# Side-chain replacements in a nanobody against CsgD

The target is the CsgBAC operon transcriptional regulatory protein (CsgD) of Gammaproteobacteria.

Target sequence: MLPLIELATRDLLPDSEAQLLTAKEQEIVNLVREGASNKRIALKLGISLSTVKTHMRNIFAKTDVVNRTELVAGGFLAHG

Starting nanobody, numbered sequentially along the chain: QVQLVESGGGLVQAGGSLRLSCAASGYTSSIRSMGWFRQAPGKEREGVAAMFIRVGLPLYADSVKGRFTISRDKGKNTVYLQMDSLKPEDTATYYCAARARNSYGEPEYHWGQGTQVTVSS

Co-folded model of the target and the binder:
């Protein structure tokens, strides 16, 4: 059972520090929107494929999506 | 139990501007994304702009990039769509939408009633 004190503490966390994309994450999102594969992102940014995948996982967690398709759709499925 | 109410639609001349507002009420802490969709008569509903609320990350349809801006008011669970350089092609009913998470962690989608935007030549 979540105590009320824990919930109040969560409400006090600053949104700008806890939830923002890092500069690298923003670069990766821009490339994903352009249709770049993870391999192309790795080559363009000079980082390993595994590092790109780690950034992608963090981006998905911060945006609360499960894949690239949802990310580029703003989190909306094709339901209308 | 999230409810969305759009406002700010109207009639405007080509080249003009309008600002749409979407106020969310109810269990708004569950909202993860908000966005704007539009539908012209006889056409399919299409996405216009969206925002991942927690990170403030905007996304735009190609047809509106550089002309429309989605923004939010952090304190009031309200998103805005500033529409500049309007064209007759932008004439449509504009709907606000939200993606939220229910208590089981499943996504839920909510829609506003729509607000009419008419751009005259």
């Amino acid at each position: 059972m979540l105590p009320l004190i824990e919930l109040a503490t969560r409400d006090l966390l600053p949104d700008s520090e806890a939830q923002l994309l890092t500069a690298k994450e923003q670069e990766i999102v821009n490339l994903v929107r352009e249709g770049a594969s993870n391999k192309r992102i790795a080559l363009k940014l000079g980082i390993s494929l595994s590092t790109v995948k780690t950034h992608m996982r963090n981006i998905f967690a911060k945006t609360d999506v499960v894949n690239r398709t949802e990310l580029v759709a703003g989190g909306f499925l094709a339901h209308g | 139990q999230v409810q969305l109410v759009e406002s700010g639609g109207g009639l405007v001349q080509a080249g003009g501007s309008l600002r749409l507002s979407c106020a969310a009420s109810g269990y708004t802490s569950s909202i993860r994304s908000m966005g704007w969709f539009r539908q012209a008569p006889g056409k399919e509903r299409e996405g216009v702009a969206a925002m991942f609320i927690r990170v403030g990350l905007p996304l735009y349809a190609d047809s509106v990039k550089g002309r429309f801006t989605i923004s939010r008011d952090k304190g009031k669970n309200t998103v805005y769509l500033q529409m500049d350089s309007l064209k007759p092609e932008d004439t449509a009913t504009y709907y606000c939408a939200a993606r939220a998470r229910n208590s089981y962690g499943e996504p839920e989608y909510h829609w506003g009633q729509g607000t009419q935007v008419t751009v005259s030549s």

All structures and outcomes here are computed predictions, and none has been confirmed by experiment.

1. The first candidate makes the replacements L59I in CDR2 and A97V in CDR3, and it ranks about level with the starting design. I59 still lies against target R33 but exchanges V72 for G74, while V97 meets target F76 just as alanine did. These modest changes in nonpolar shape appear to be tolerated without adding anything. The starting design remains the baseline.

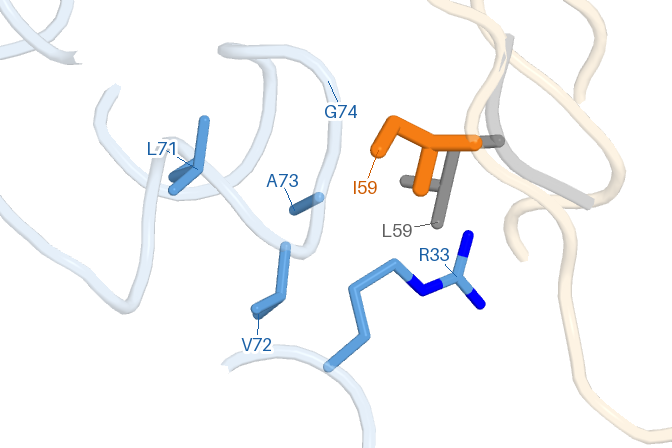
L59I is shown near target R33, V72 and G74, with the old side chain gray, the new one orange and target residues blue. Here and below, any dashes link polar atoms that lie close in one sampled model; the text counts only contacts that most of the models share.

2. With S33T in CDR1 and R99F in CDR3, the candidate comes out behind in the prediction. T33 keeps the hydrogen bond to the backbone of target G74 and adds close contact with that residue. F99 rests against target G75 and F76, but cannot reproduce arginine's salt bridge to D64 or its hydrogen bonds to the T63, D64 and G75 backbone. The binder repositions, and its R101 trades target D64 for E70. Losing the polar network is a plausible cause, and neither replacement is kept.

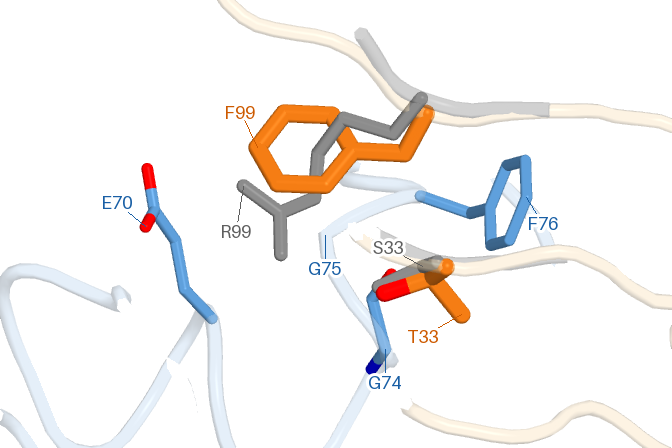
R99F and S33T are shown with target E70, G74, G75 and F76, the old binder laid onto the new pose.

3. Two CDR1 replacements, R32S and G35F, rank far worse than the baseline. The model cannot place this candidate reliably, so only the old contacts offer clues. R32 formed a salt bridge with target D64, which a short, neutral serine cannot supply. G35 sat at the edge of target F76, where a phenyl ring may not fit. Either change could be responsible.

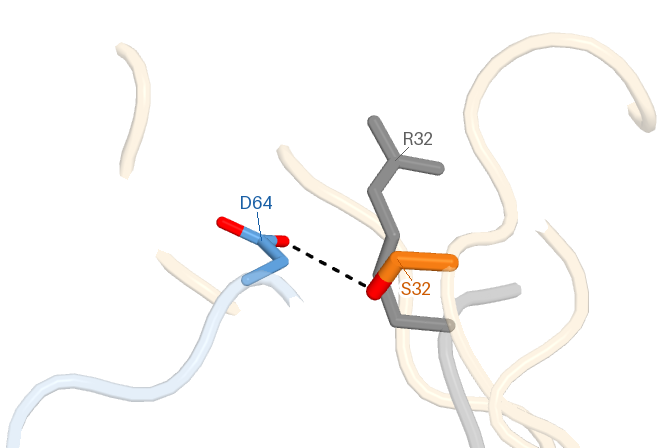
R32S is shown beside target D64.

4. The candidate combining S33T in CDR1 with G56E in CDR2 is predicted to improve binding. Threonine retains the hydrogen bond to the target G74 backbone and the contact with F76, and its extra methyl group probably accounts for a new contact with G74. Position 56 has no lasting partner on the target, before or after. Elsewhere, binder Y109 gains a hydrogen bond to the target G75 backbone, while binder A50, F52 and L59 lose touch with target F76, G75 and V72, respectively. The benefit cannot be assigned to either replacement alone, and both enter the new baseline.

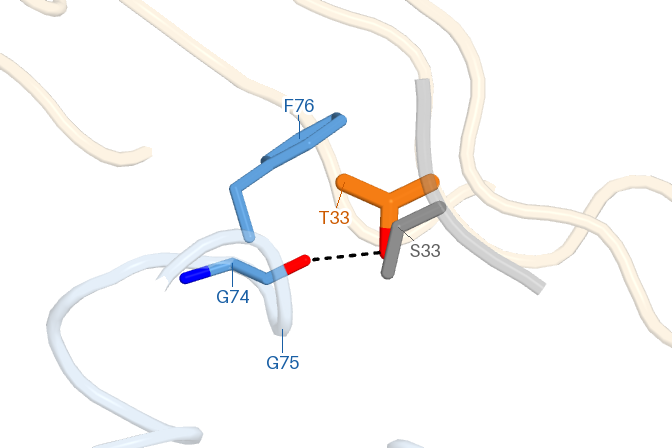
S33T is shown with target G74, G75 and F76.

5. Next come L57F in CDR2 and P107H in CDR3, which together outperform the baseline in silico. Leucine touched target L21 and V29; phenylalanine keeps both and also reaches Q26, suggesting that a broad nonpolar ring suits this patch. H107 only grazes target D64, where proline had no consistent contact. Binder V55 also picks up target L20, although the binder gives up the backbone hydrogen bond from P58 to target R33 and the salt bridge from R99 to target D64. The ring is the more visible explanation, but it is not tested alone. Both replacements are carried forward.

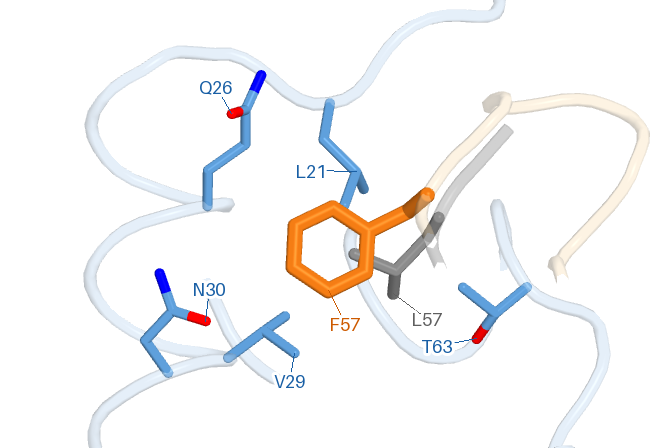
L57F is shown among target L21, Q26, V29, N30 and T63.

6. The CDR2 pair V55F and F57Y comes out far behind. F55 keeps valine's contacts with target L20, L21 and K62 and adds T63. Y57 preserves the old ring's contacts and forms hydrogen bonds to target N30, including its backbone. These gains do not explain the result. Crowding at 55 or the cost of stripping water from a hydroxyl at 57 is possible, but neither is demonstrated. The baseline stands.

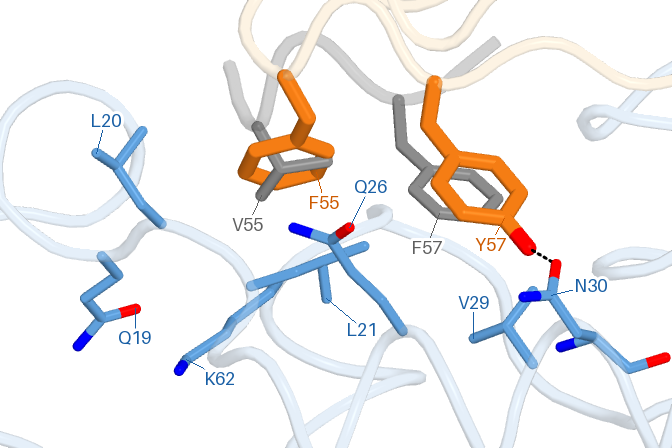
V55F and F57Y are shown with target L20, L21, Q26, V29, N30 and K62.

7. Introducing M34I in CDR1 and L59F in CDR2 leaves the prediction essentially unchanged. Neither side chain at 34 engages the target consistently. F59 stays against target R33 and extends to G74, and binder K65 no longer sits near the like charge of target R33. Although these changes look favorable, they bring no clear advantage and are not adopted. As with isoleucine earlier, position 59 seems to accept another hydrophobic shape.

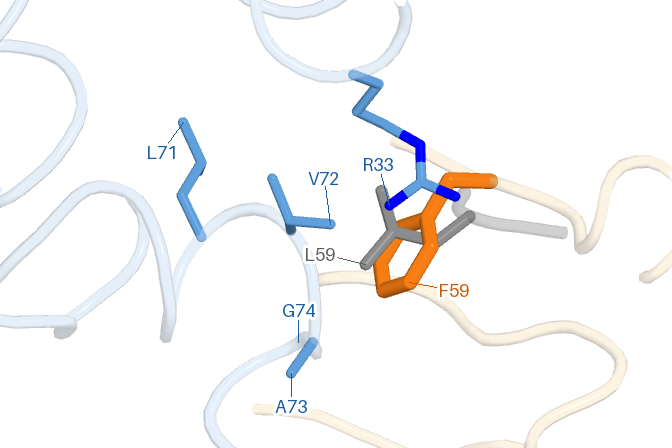
L59F is shown near target R33, V72 and G74.

8. A candidate carrying F52W in CDR2 and R99N in CDR3 is far less likely to bind, by the model. Tryptophan covers the same target residues as phenylalanine, T63, V65, L71 and G74, and adds G75. Asparagine, however, loses all of arginine's steady contacts: hydrogen bonds to the backbone of target T63, D64 and G74, and packing against G75 and F76. The binder settles differently, with its R32 switching salt-bridge partner from target D64 to E70. Asparagine is probably too short to span this loop, though the larger ring at 52 may also contribute.

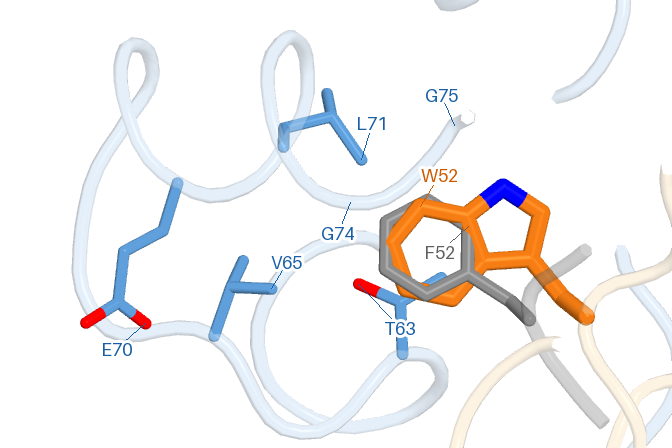
F52W is shown with target T63, V65, L71, G74 and G75.

9. Pairing R54Y in CDR2 with H107R in CDR3 is predicted to impair binding severely. R54 had only brushed target L20 and K62. In an altered binding position, Y54 lies along target D11, L12, L13 and P14 and hydrogen-bonds to the D11 backbone. R107 forms a salt bridge with target E70 in place of histidine's faint contact with D64, and binder R99 regains its bridge to D64. The new contacts do not account for the decline, though they may belong to a less favorable arrangement overall.

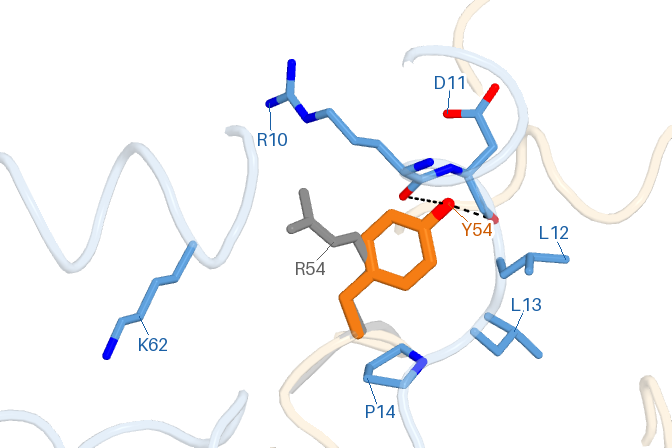
R54Y is shown with target D11, L12, L13 and P14, the old binder laid onto the new pose.

10. The replacements V55H in CDR2 and Y109L in CDR3 underperform in silico. H55 retains contact with target L20, L21 and K62 and adds hydrogen bonds to the backbone of the latter two. L109 still meets target F76 but, lacking a hydroxyl, loses the hydrogen bond to the G75 backbone. That loss may matter, as may putting a polar ring beside the target's leucines. The baseline keeps V55 and Y109.

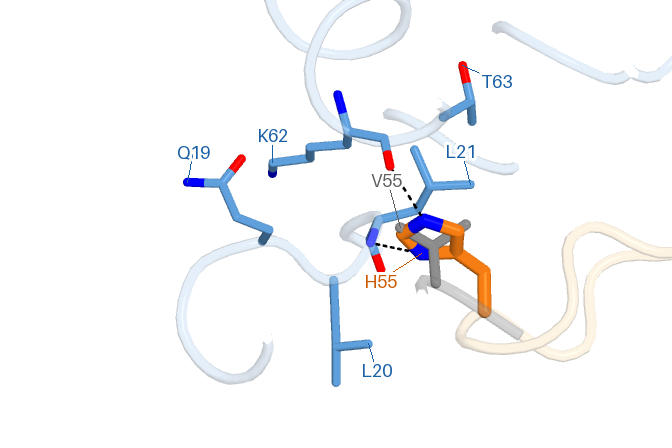
V55H is shown with target L20, L21 and K62.

11. When G35W in CDR1 accompanies H107K in CDR3, the candidate ranks far worse. No dependable complex emerges. In the baseline, G35 only skirts target F76, and H107 only skirts target D64. Lysine might seem a good partner for that aspartate, but tryptophan demands considerable room where glycine needed almost none. The resemblance to the G35F candidate suggests crowding, without excluding an effect of lysine.

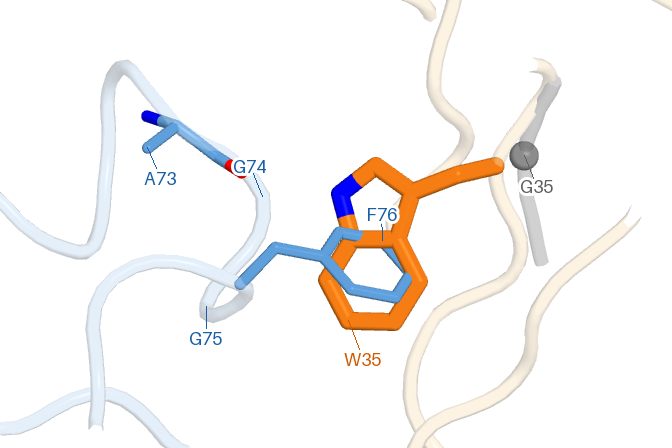
G35W is shown near target G74, G75 and F76, the candidate laid onto the baseline pose.

12. Another CDR2 pair, V55F and F57H, falls far behind in the prediction. Its placement on the target is too uncertain to read new contacts. V55 and F57 both lay against target L21, so this candidate alters the same patch from two sides, enlarging one side chain and making the other more polar. V55F is shared with candidate 6 and may be a liability, but histidine could also be a poor match for target L21 and V29.

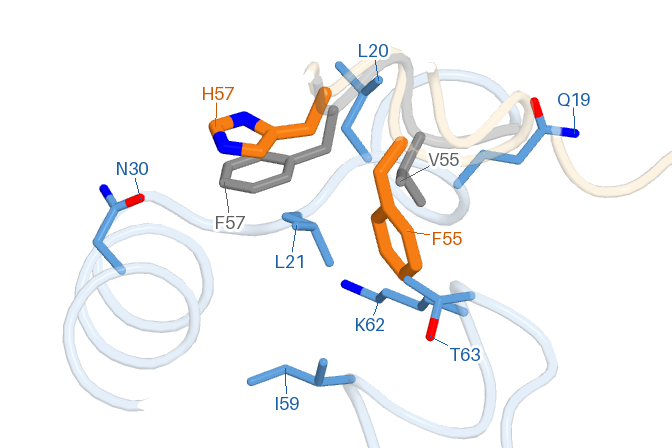
V55F and F57H are shown with target L20, L21, N30 and K62, the candidate laid onto the baseline pose.

13. With V55T and F57Y, again in CDR2, the model finds binding much less likely. It offers no trustworthy arrangement of the two proteins. Each replacement roughly preserves shape while introducing a hydroxyl, at 55 near target L20 and L21 and at 57 near L21 and V29. Bulk at 55 cannot explain this result. Together, the CDR2 candidates suggest that this patch prefers a compact nonpolar residue beside a nonpolar ring, although their separate roles remain unresolved.

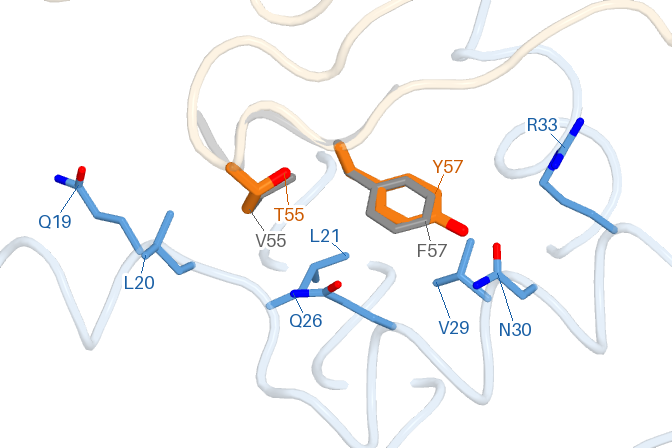
F57Y and V55T are shown with target L20, L21, Q26 and V29, the candidate laid onto the baseline pose.

14. The candidate bearing F52Q in CDR2 and A98V in CDR3 underperforms by a wide margin, and its position on the target is unresolved. F52 had nestled among target T63, V65, L71 and G74, a largely nonpolar surface that a flexible amide would probably cover poorly. A98 had only marginal contact with target F76, and a branched valine could also disturb the base of CDR3.

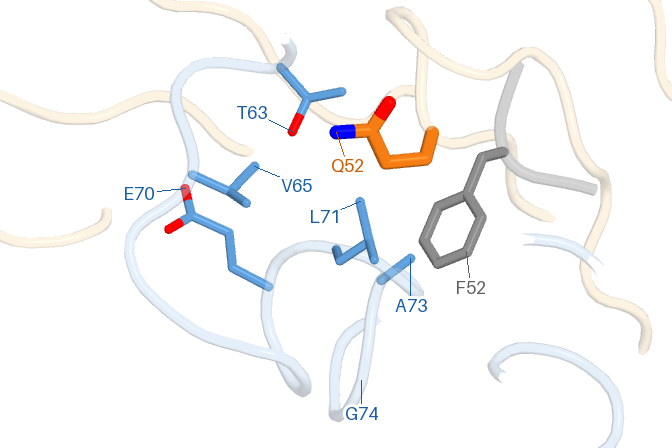
F52Q is shown with target T63, V65, L71 and G74, the candidate laid onto the baseline pose.

15. Combining G35V in CDR1 with F52Y in CDR2 gives a far worse ranking. V35 now presses against target F76, while Y52 keeps the phenylalanine contacts and adds a hydrogen bond to the target L71 backbone. Binder D62 also gains a salt bridge with target R33. However, binder T33 loses target F76, and binder R99 loses its hydrogen bond to the target G74 backbone. Even valine at 35 may nudge this target loop away from its partners, though the hydroxyl at 52 could share responsibility.

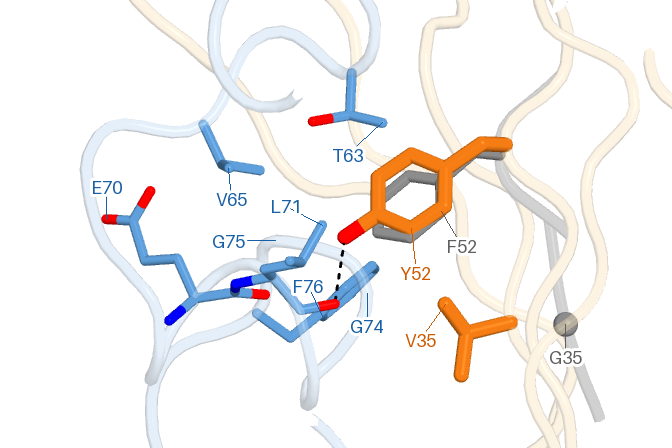
F52Y and G35V are shown with target T63, V65, L71, G74 and F76.

16. The replacements F52T in CDR2 and R99S in CDR3 are predicted to weaken binding greatly. The model does not settle on a credible complex. Threonine is probably too small to replace the ring against target V65 and L71, and serine lacks the reach and charged tip with which arginine engaged the target backbone at T63, D64 and G74. Neither replacement is retained.

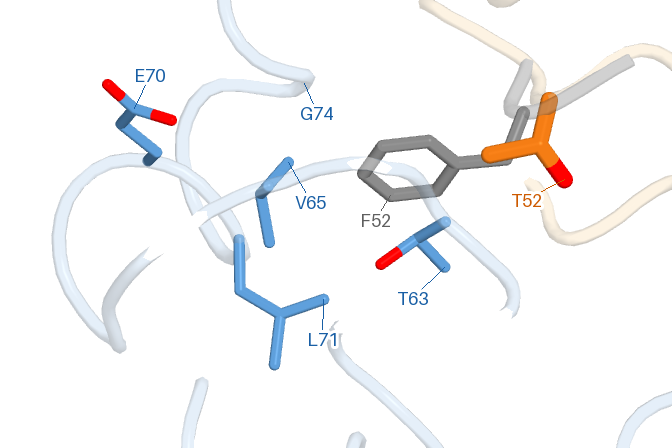
F52T is shown with target T63, V65, L71 and G74, the candidate laid onto the baseline pose.

The best design overall is candidate 5, which carries S33T, G56E, L57F and P107H. It ranks far better than the starting nanobody, and its predicted interface is moderately confident.

Final sequence: QVQLVESGGGLVQAGGSLRLSCAASGYTSSIRTMGWFRQAPGKEREGVAAMFIRVEFPLYADSVKGRFTISRDKGKNTVYLQMDSLKPEDTATYYCAARARNSYGEHEYHWGQGTQVTVSS

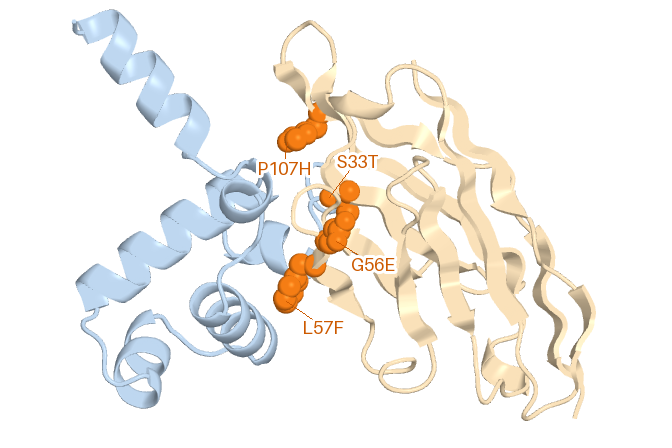
The final complex shows the target in pale blue and the binder in pale orange, with side chains that differ from the start as orange spheres.

Because replacements come in pairs, preferences at individual positions are inferences. The predictions favor a binder that covers the target's nonpolar patches with well-sized hydrophobic groups: phenylalanine at 52 against V65 and L71, valine at 55 against L20 and L21, and phenylalanine at 57 across L21, Q26 and V29. They also favor a polar network, with binder R32 and R101 pairing with target D64, and the long R99 side chain reaching the target backbone at T63, D64 and G74. Binder T33 and Y109 offer hydroxyls to the backbone of target G74 and G75 and, with binder F37 and A97, surround target F76. Position 59 tolerates several hydrophobic side chains.

The predictions argue against adding any bulk at binder G35, giving up arginine at 99, or making positions 52, 55 and 57 more polar. Larger rings at 52 and 55 also appear only in poorer candidates. On this target, extra contacts alone do not signal better predicted binding, and the favored designs combine a nonpolar fit in CDR2 with hydrogen bonds to the target's exposed loop backbone.